# An antibody Fv against a Pseudonocardia AMP-binding enzyme

Target, an AMP-binding enzyme from Pseudonocardia (possibly one domain of it): MRDAAVVAVPDPRLGERACAFLVLDGPPLTLADVQGHFAALQVAKFKWPERVEHLAEIPRTLVGKVDKKRLQTAALRSPV

Starting heavy (HC) and light (LC) variable domains, each numbered sequentially: VH: QVQLVESGGGLIQPGGSLRLSCAASGFTLSNHAMSWVRQAPGKGLEWVSVIFISGRTHYADSVKGRFTISRDNSKNTLYLQMNSLRAEDTAVYYCARGDGVSDYPAYWGQGTLVTVSS VL: QSALTQPPSASGSPGQSVTISCTGTSSDIGRHNFVSWYQQHPGKAPKLMIYEADLRPSGVPDRFSGSKSGNTASLTVSGLQAEDEADYYCSSFSLSTPGDVFGGGTKLTVL

Predicted complex (target, then binder):
């Protein structure tokens, strides 16, 4: 895994849901794969991503922080 | 340097089948969404199909059920299998690499011509 | 199916500015900033000129600029040169389909 970000994205039913955006050098991961990783790290279940998307690169602002607005817009393209 | 080279175009009769190839170099094909876009002679650009990084595929309604996009990561090559070809499928077919968060077609091959005619 | 409307032609004299419009809906152009513009010379592949409504890829001259307001995106070509004579296409995606949509194209003539 070269890069990742977890961001709240718009959801028509829930208002928002957590989406993991992944940049991988290997095969894509399923939601179950990602959630299995969170479970193995004993992260509380309400913090687990509910959606996974794959990108070539994580967008960042000029100061290097994750550009959440661009990720939230990109999530509109591939609803569940 | 990113390069995309399409091949496999040619003259085919209606009802025939043809497989297009797009050889990628300078990047790992499976790390990008990849698209086919076609252009009928004298006409505009028309999106045909996409394969996302995840492997999920989508098709324009005009080709759904007849065309199949796929990739072979070991050969760094994208494919378009075209079955039940029709005269309206006559076009130059481009492959394109998706970039950015929206997977916009950023790099294009030079295209391969498919002519469907009796 | 062209979901994006462009004028079929535009023209200007060398050194002038020309603006090409791309009108969509609240489900595409009006919903988000993911609008691209492509230049295509005869017999050549499309070349990306603008992405995300107003960003230029490296190597594209700054006389090409993009903007968006409401359901309409615009490409402005300033300081027109003979080599700018080409077809120009806008592109975006709609919430109703996962694929790209293209405008019908605008033939830009440099007088």
């Amino acid at each position: 895994m070269r890069d990742a970000a977890v961001v709240a994205v718009p959801d028509p039913r829930l208002g928002e849901r957590a989406c993991a955006f992944l940049v991988l050098d290997g095969p894509p991961l399923t939601l179950a794969d990602v959630q299995g990783h969170f479970a193995a790290l004993q992260v509380a279940k309400f913090k687990w991503p509910e959606r996974v998307e794959h990108l070539a690169e994580i967008p960042r602002t000029l100061v290097g922080k994750v550009d959440k607005k661009r990720l939230q817009t990109a999530a509109l393209r591939s609803p569940v | 340097q990113v390069q995309l080279v399409e091949s496999g175009g040619g003259l085919i009769q209606p009802g025939g089948s043809l497989r297009l190839s797009c050889a990628a170099s300078g990047f790992t094909l499976s790390n990008h969404a990849m698209s086919w876009v076609r252009q009928a002679p004298g006409k505009g650009l028309e999106w045909v199909s996409v394969i996302f990084i995840s492997g999920r595929t989508h098709y324009a309604d005009s080709v759904k059920g007849r065309f199949t996009i796929s990739r072979d990561n070991s050969k760094n090559t994208l494919y378009l299998q075209m079955n039940s070809l029709r005269a309206e499928d006559t076009a130059v077919y481009y492959c394109a690499r998706g970039d950015g968060v929206s997977d916009y077609p950023a790099y294009w091959g030079q295209g391969t011509l498919v002519t469907v005619s009796s | 199916q062209s979901a994006l409307t462009q004028p079929p032609s535009a023209s200007g004299s060398p050194g002038q500015s020309v603006t090409i419009s791309c009108t969509g809906t609240s489900s595409d152009i009006g919903r988000h900033n993911f609008v691209s513009w492509y230049q295509q010379h005869p017999g050549k592949a499309p070349k990306l000129m603008i992405y995300e409504a107003d960003l230029r890829p490296s190597g594209v001259p700054d006389r090409f600029s993009g903007s968006k307001s409401g359901n309409t995106a615009s490409l402005t070509v300033s300081g027109l040169q003979a080599e700018d004579e080409a077809d120009y296409y806008c592109s975006s995606f709609s919430l109703s389909t996962p694929g790209d949509v293209f405008g019908g194209g605008t033939k830009l003539t440099v007088l």

All structures and outcomes here are computational predictions, not laboratory measurements.

## CDR-H3, CDR-L3 and the target helix

The first design is HC D103S + LC L95V. HC D103 has no stable contact with the target, while LC L95 rests against the target's L76. The pair is predicted to bind better than the starting sequence. V95 keeps the hydrophobic contact with L76, and S103 grazes target R77. Either substitution could be responsible, and both enter the parent sequence, the best design so far.

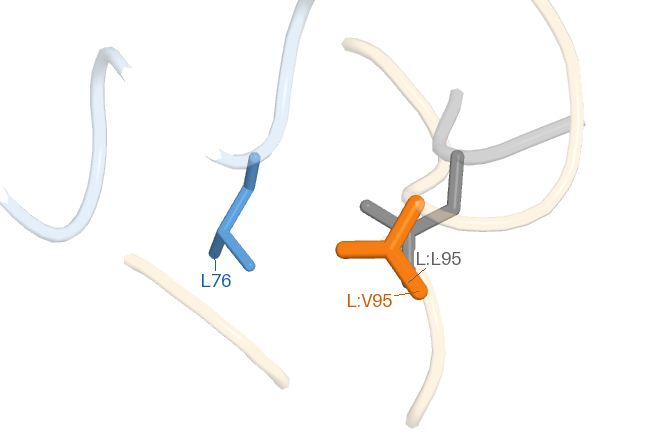
LC L95V beside target L76, with the old side chain gray, the new one orange and target residues blue. In every panel, a dashed line is a polar contact in that particular model; the text counts only contacts that most of the models share.

LC F93L + LC D100S alters two CDR-L3 residues: F93 lies against target L76 and R77, and D100 forms a salt bridge with R77. This design ranks far worse, and the model cannot place it reliably. Removing an aromatic face and a countercharge together plausibly leaves the arginine poorly held.

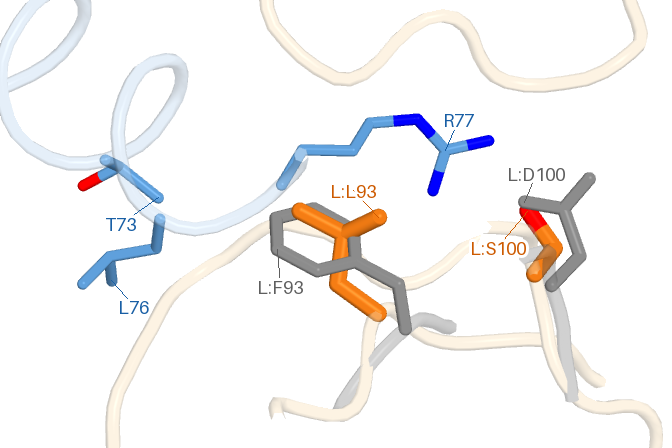
LC F93L + LC D100S, overlaid on the parent pose, with target T73, L76 and R77.

In HC S103P + LC F93T, the serine grazing R77 and the phenylalanine against L76 and R77 are replaced. By the model, binding becomes much less likely, and no dependable pose emerges. Threonine offers less hydrophobic surface and proline restricts the backbone, so either could be at fault.

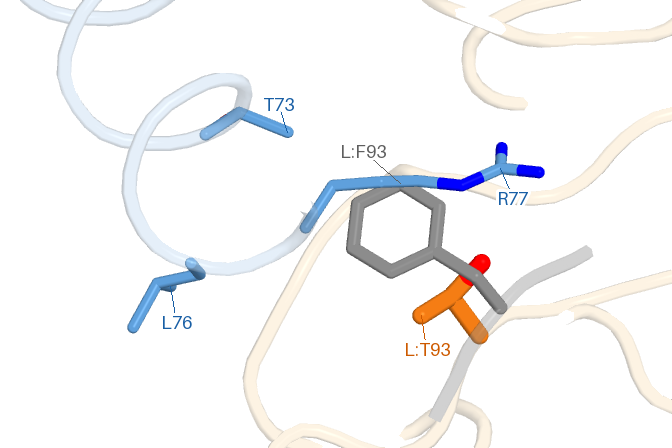
LC F93T with target T73, L76 and R77.

## CDR-H2 and the target strand

HC I53D + HC S103N replaces the isoleucine lying on target H54 and L55, along with the serine near R77. The result ranks far below the parent sequence, with an uncertain pose. A carboxylate is costly to bury against a leucine and may also be repelled by target E53, though the asparagine could contribute.

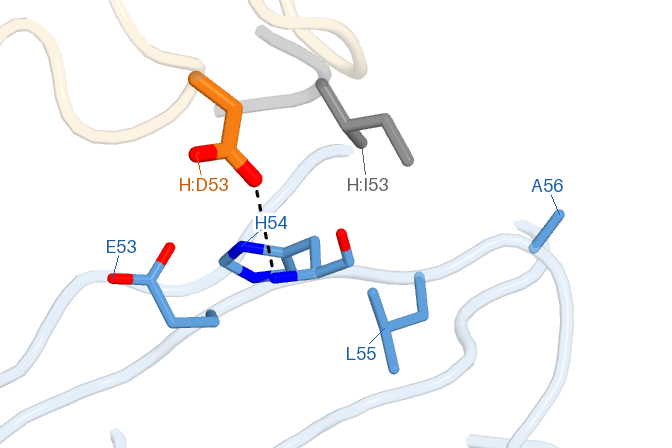
HC I53D with target E53, H54, L55 and A56.

HC S54N enlarges a residue that only brushes target P28 and H54. It is predicted to bind worse. The asparagine settles against P28, but that closer contact brings no benefit, perhaps because a larger polar group is hard to accommodate here.

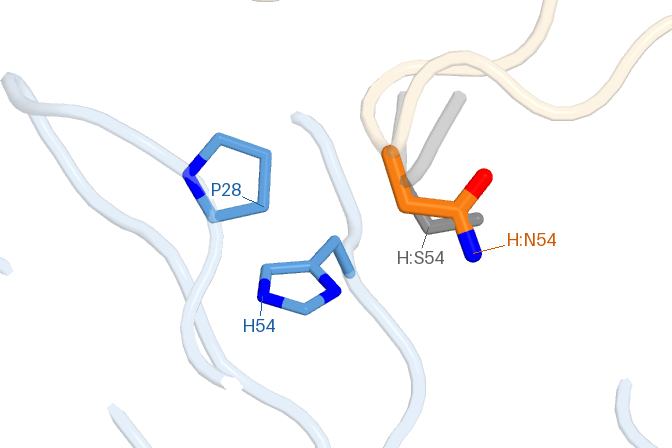
HC S54N with target P28 and H54.

HC I53E + HC S102D changes the isoleucine on H54 and L55 and a serine whose backbone hydrogen-bonds to target R77. The design ranks much worse and has no trustworthy placement. A second failure with an acid at HC 53 suggests a need for a nonpolar residue, but neither design tests that position alone.

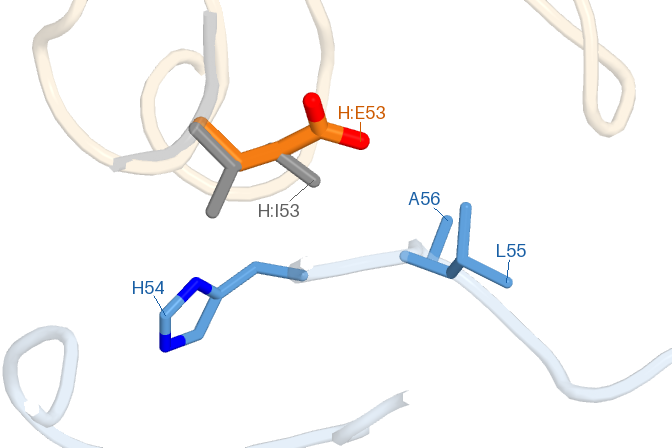
HC I53E, overlaid on the parent pose, with target H54, L55 and A56.

## CDR-H3 and the neighbouring light-chain loops

HC S102P replaces that same serine, with its backbone hydrogen bond to R77. The model finds this design more likely to bind. Proline gives up the bond and nestles against target T73, A74 and R77. In CDR-H2, F52 now meets target S78 and I53 reaches A56, although R56 comes near the like-charged target R51. HC V101 loses A74, and LC R31 and F93 lose L76. The ring probably fits the helix surface while stiffening the loop. P102 joins the parent sequence.

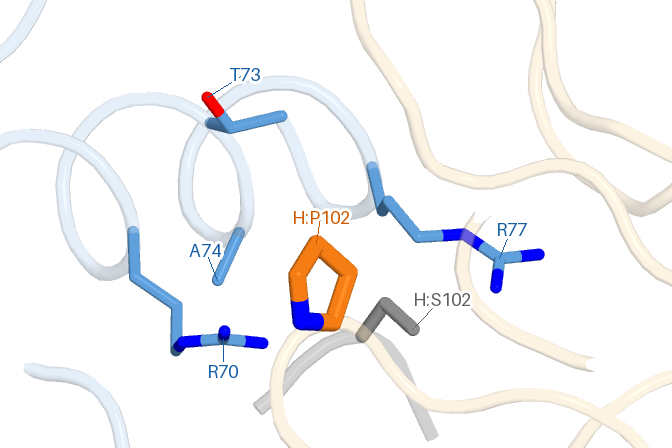
HC S102P with target R70, T73, A74 and R77.

Next door, HC V101Y replaces a valine that touches target L55, P59 and R70 and hydrogen-bonds to R70 through the backbone. This ranks worse. Tyrosine contacts L55, E57 and R70, but the P59 contact and backbone bond disappear. LC R31 and F93 regain L76, while HC R56 loses a hydrogen bond to S78 and LC F34 leaves R70. The ring may be too large for the space between strand and helix.

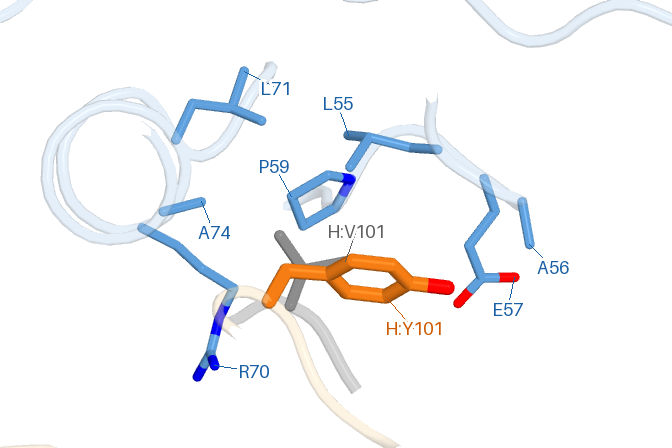
HC V101Y with target L55, A56, E57, P59, R70, L71 and A74.

HC S103K + HC Y104Q involves a serine that now has a backbone hydrogen bond to R77 and a tyrosine at that arginine's fringe. Predicted binding is far worse. Both contacts survive, while HC I53 loses A56 and HC R56 moves away from R51. These shifts explain little. Lysine may be repelled by R77, or Y104 may support the loop's shape.

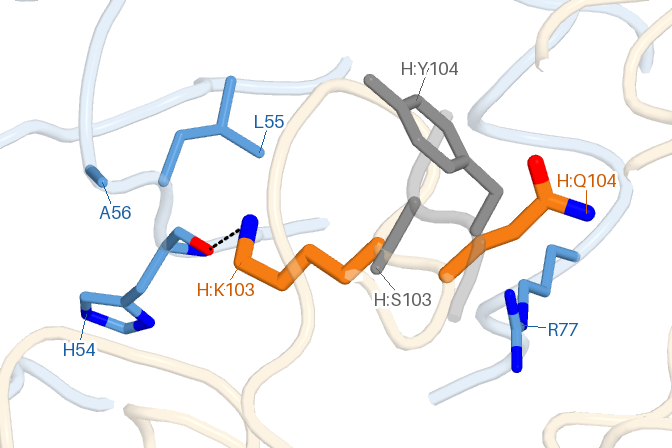
HC S103K + HC Y104Q with target H54, L55, A56 and R77.

HC V101T + LC H32A changes the valine against L55, P59 and R70 and a histidine resting on target T73. The pair ranks much worse. Threonine retains L55, P59 and the backbone bond but no longer lies against R70. Alanine makes no lasting contact, and LC P98 picks up target P79. The cost could come from a hydroxyl in nonpolar surroundings, from uncovering T73, or both.

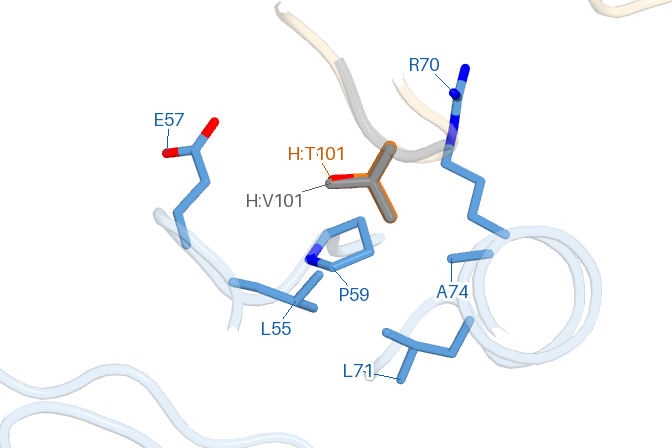
HC V101T with target L55, E57, P59, R70, L71 and A74.

In LC R31A + LC F93H, the original arginine skims target L76, and the phenylalanine now contacts T73 and R77. This design is far less likely to bind, by the model. A31 skims target K69, H93 keeps only R77, and HC P102 gains R70. The smaller, more polar histidine may cover the helix less well, though R31A cannot be excluded as the cause.

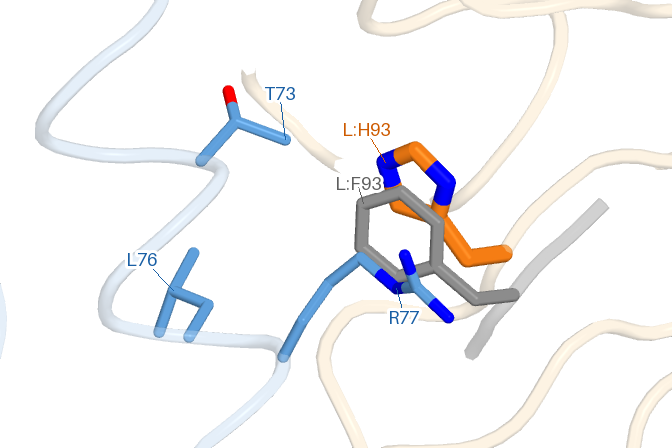
LC F93H with target T73, L76 and R77.

## CDR-H2, CDR-L3 and the target's tail

HC S54G removes a side chain that currently leans on target H54. The design is predicted to bind better. Glycine only brushes P28 and H54, and the gains appear elsewhere: HC R56 meets target V80, HC H58 hydrogen-bonds to the backbone of P79, and LC P98 touches P79. Given the worse result with asparagine, less bulk here seems to let CDR-H2 settle toward the tail. The parent sequence takes on G54.

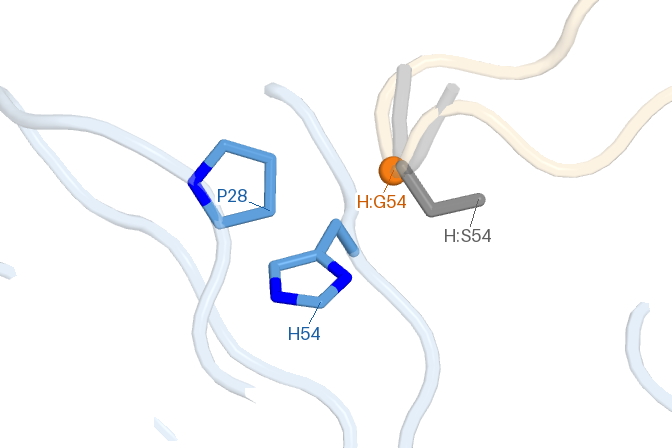
HC S54G with target P28 and H54.

LC P98I replaces the proline that now touches P79. It ranks worse. Isoleucine reaches both R77 and P79, but HC H58 loses its bond to P79 and LC F93 loses T73. The bulkier residue, or the loss of proline's rigidity, probably disturbs its neighbours.

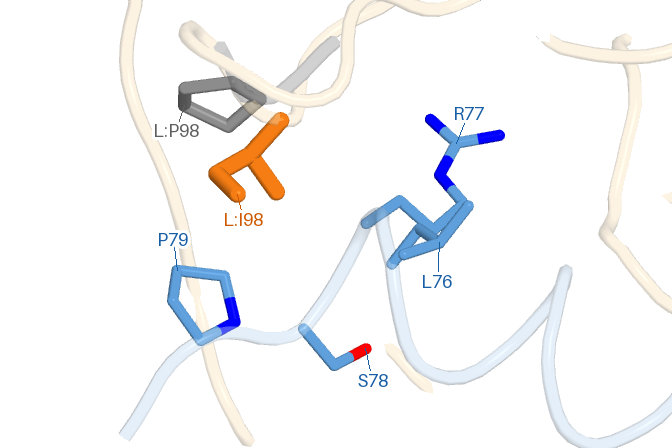
LC P98I with target L76, R77, S78 and P79.

## Around target T73 and R77

HC S103Y + LC F34L changes the serine bonded through the backbone to R77 and a phenylalanine against target R70 and T73. The model rates the pair more likely to bind. Y103 keeps the backbone bond, adds another hydrogen bond to R77 and lies against it. L34 also contacts R77, and LC G99 forms a backbone bond to it. HC P102 gains R70 and LC F93 gains L76, while the HC V101 side chain leaves R70 and LC P98 leaves P79. Fuller enclosure of R77 is the likely benefit, although the substitutions cannot be credited separately. Both pass into the parent sequence.

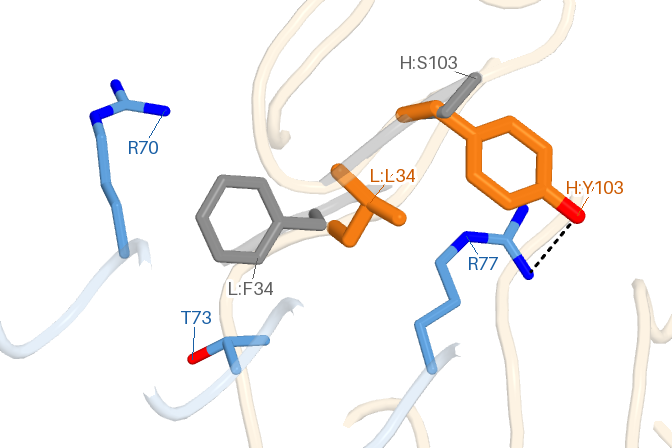
HC S103Y + LC F34L with target R70, T73 and R77.

LC F93T + LC D100T replaces the ring spanning T73, L76 and R77 and the aspartate salt-bridged to R77. The design ranks far worse, and the model finds no reliable binding mode. The new contacts around R77 apparently cannot make up for losing both the ring and the charge.

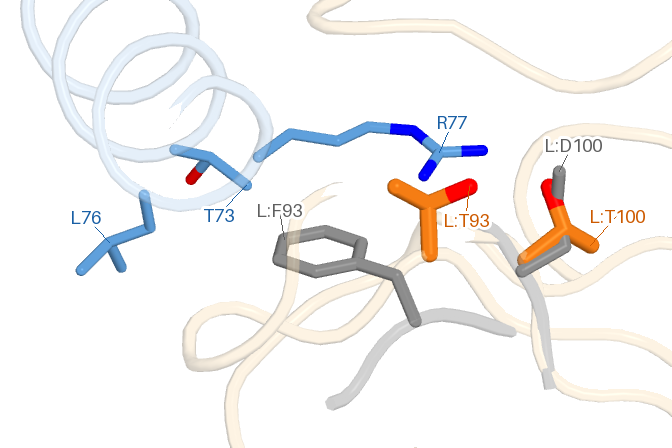
LC F93T + LC D100T, overlaid on the parent pose, with target T73, L76 and R77.

HC P102Q + LC F93Y alters the proline on R70, T73 and A74 and the same phenylalanine. It is predicted to bind much worse. Q102 keeps only T73 and forms a backbone bond to R77. Y93 loses T73, retains L76 and R77, and hydrogen-bonds to the L76 backbone. Other contacts appear, including a bond from HC Y103 to the backbone of target H54, but HC F52, R56 and H58 lose contacts with S78, V80 and P79, respectively. The new bonds seem a poor trade for the fit along the helix and tail.

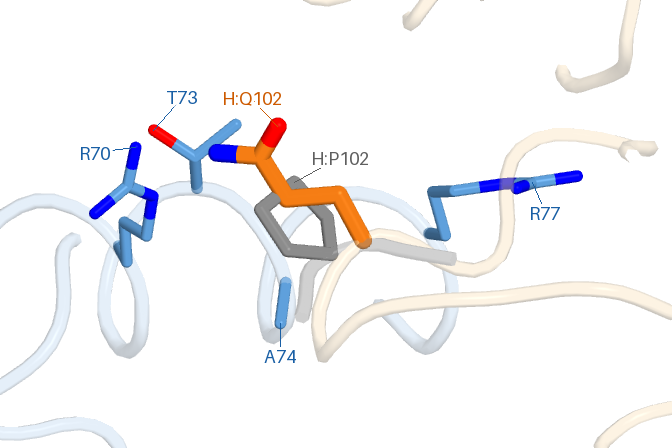
HC P102Q with target R70, T73, A74 and R77.

HC P102A replaces only the proline on R70, T73 and A74. This ranks far below the parent sequence. Alanine forms the backbone bond to R77 but loses the ring's contacts. HC V101 gains A74 and HC Y103 reaches target H54 and L55, while HC R56 and H58 lose their hold on S78, V80 and P79. As serine also ranked below proline, the ring likely both fills this surface and helps position the surrounding loops.

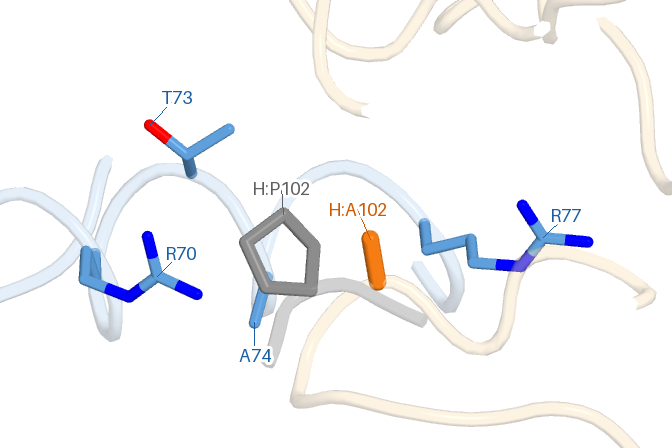
HC P102A with target R70, T73, A74 and R77.

## The assembled interface

The best design carries HC S54G + HC S102P + HC D103Y + LC F34L + LC L95V. It ranks far better than the start, and its predicted interface is confident.

Its sequence: VH: QVQLVESGGGLIQPGGSLRLSCAASGFTLSNHAMSWVRQAPGKGLEWVSVIFIGGRTHYADSVKGRFTISRDNSKNTLYLQMNSLRAEDTAVYYCARGDGVPYYPAYWGQGTLVTVSS VL: QSALTQPPSASGSPGQSVTISCTGTSSDIGRHNLVSWYQQHPGKAPKLMIYEADLRPSGVPDRFSGSKSGNTASLTVSGLQAEDEADYYCSSFSVSTPGDVFGGGTKLTVL

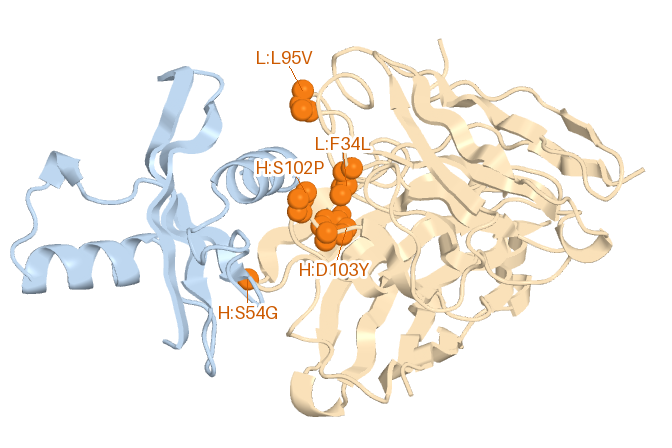
The final complex, with the target pale blue, the binder pale orange and side chains that differ from the start as orange spheres.

The predictions favor a binder that encloses target R77, with an acid at LC 100, a phenylalanine at LC 93, and tyrosine at HC 103 paired with leucine at LC 34. Every design replacing LC F93 ranks far worse, though each also carries a second substitution.

Along the rest of the helix, the model prefers proline at HC 102 against R70, T73 and A74, and compact, nonpolar valine at HC 101 against L55 and P59. The best design also keeps LC H32 on T73, a hydrophobic LC 95 on L76, and a salt bridge from LC E52 to R70.

On the strand side, the predictions favor hydrophobic HC I53 against target H54, L55 and A56, followed by glycine at HC 54. In that arrangement HC F52, R56 and H58 hold the tail from S78 to V80, and R56 forms a salt bridge with target E53.

The single substitutions argue against extra bulk at HC 54 or HC 101 and against giving up the prolines at HC 102 or LC 98. The paired ones argue, less conclusively, against acids at HC 53, lysine at HC 103 and loss of the charge at LC 100. For this target, an added contact is expected to help only if the surrounding fit holds.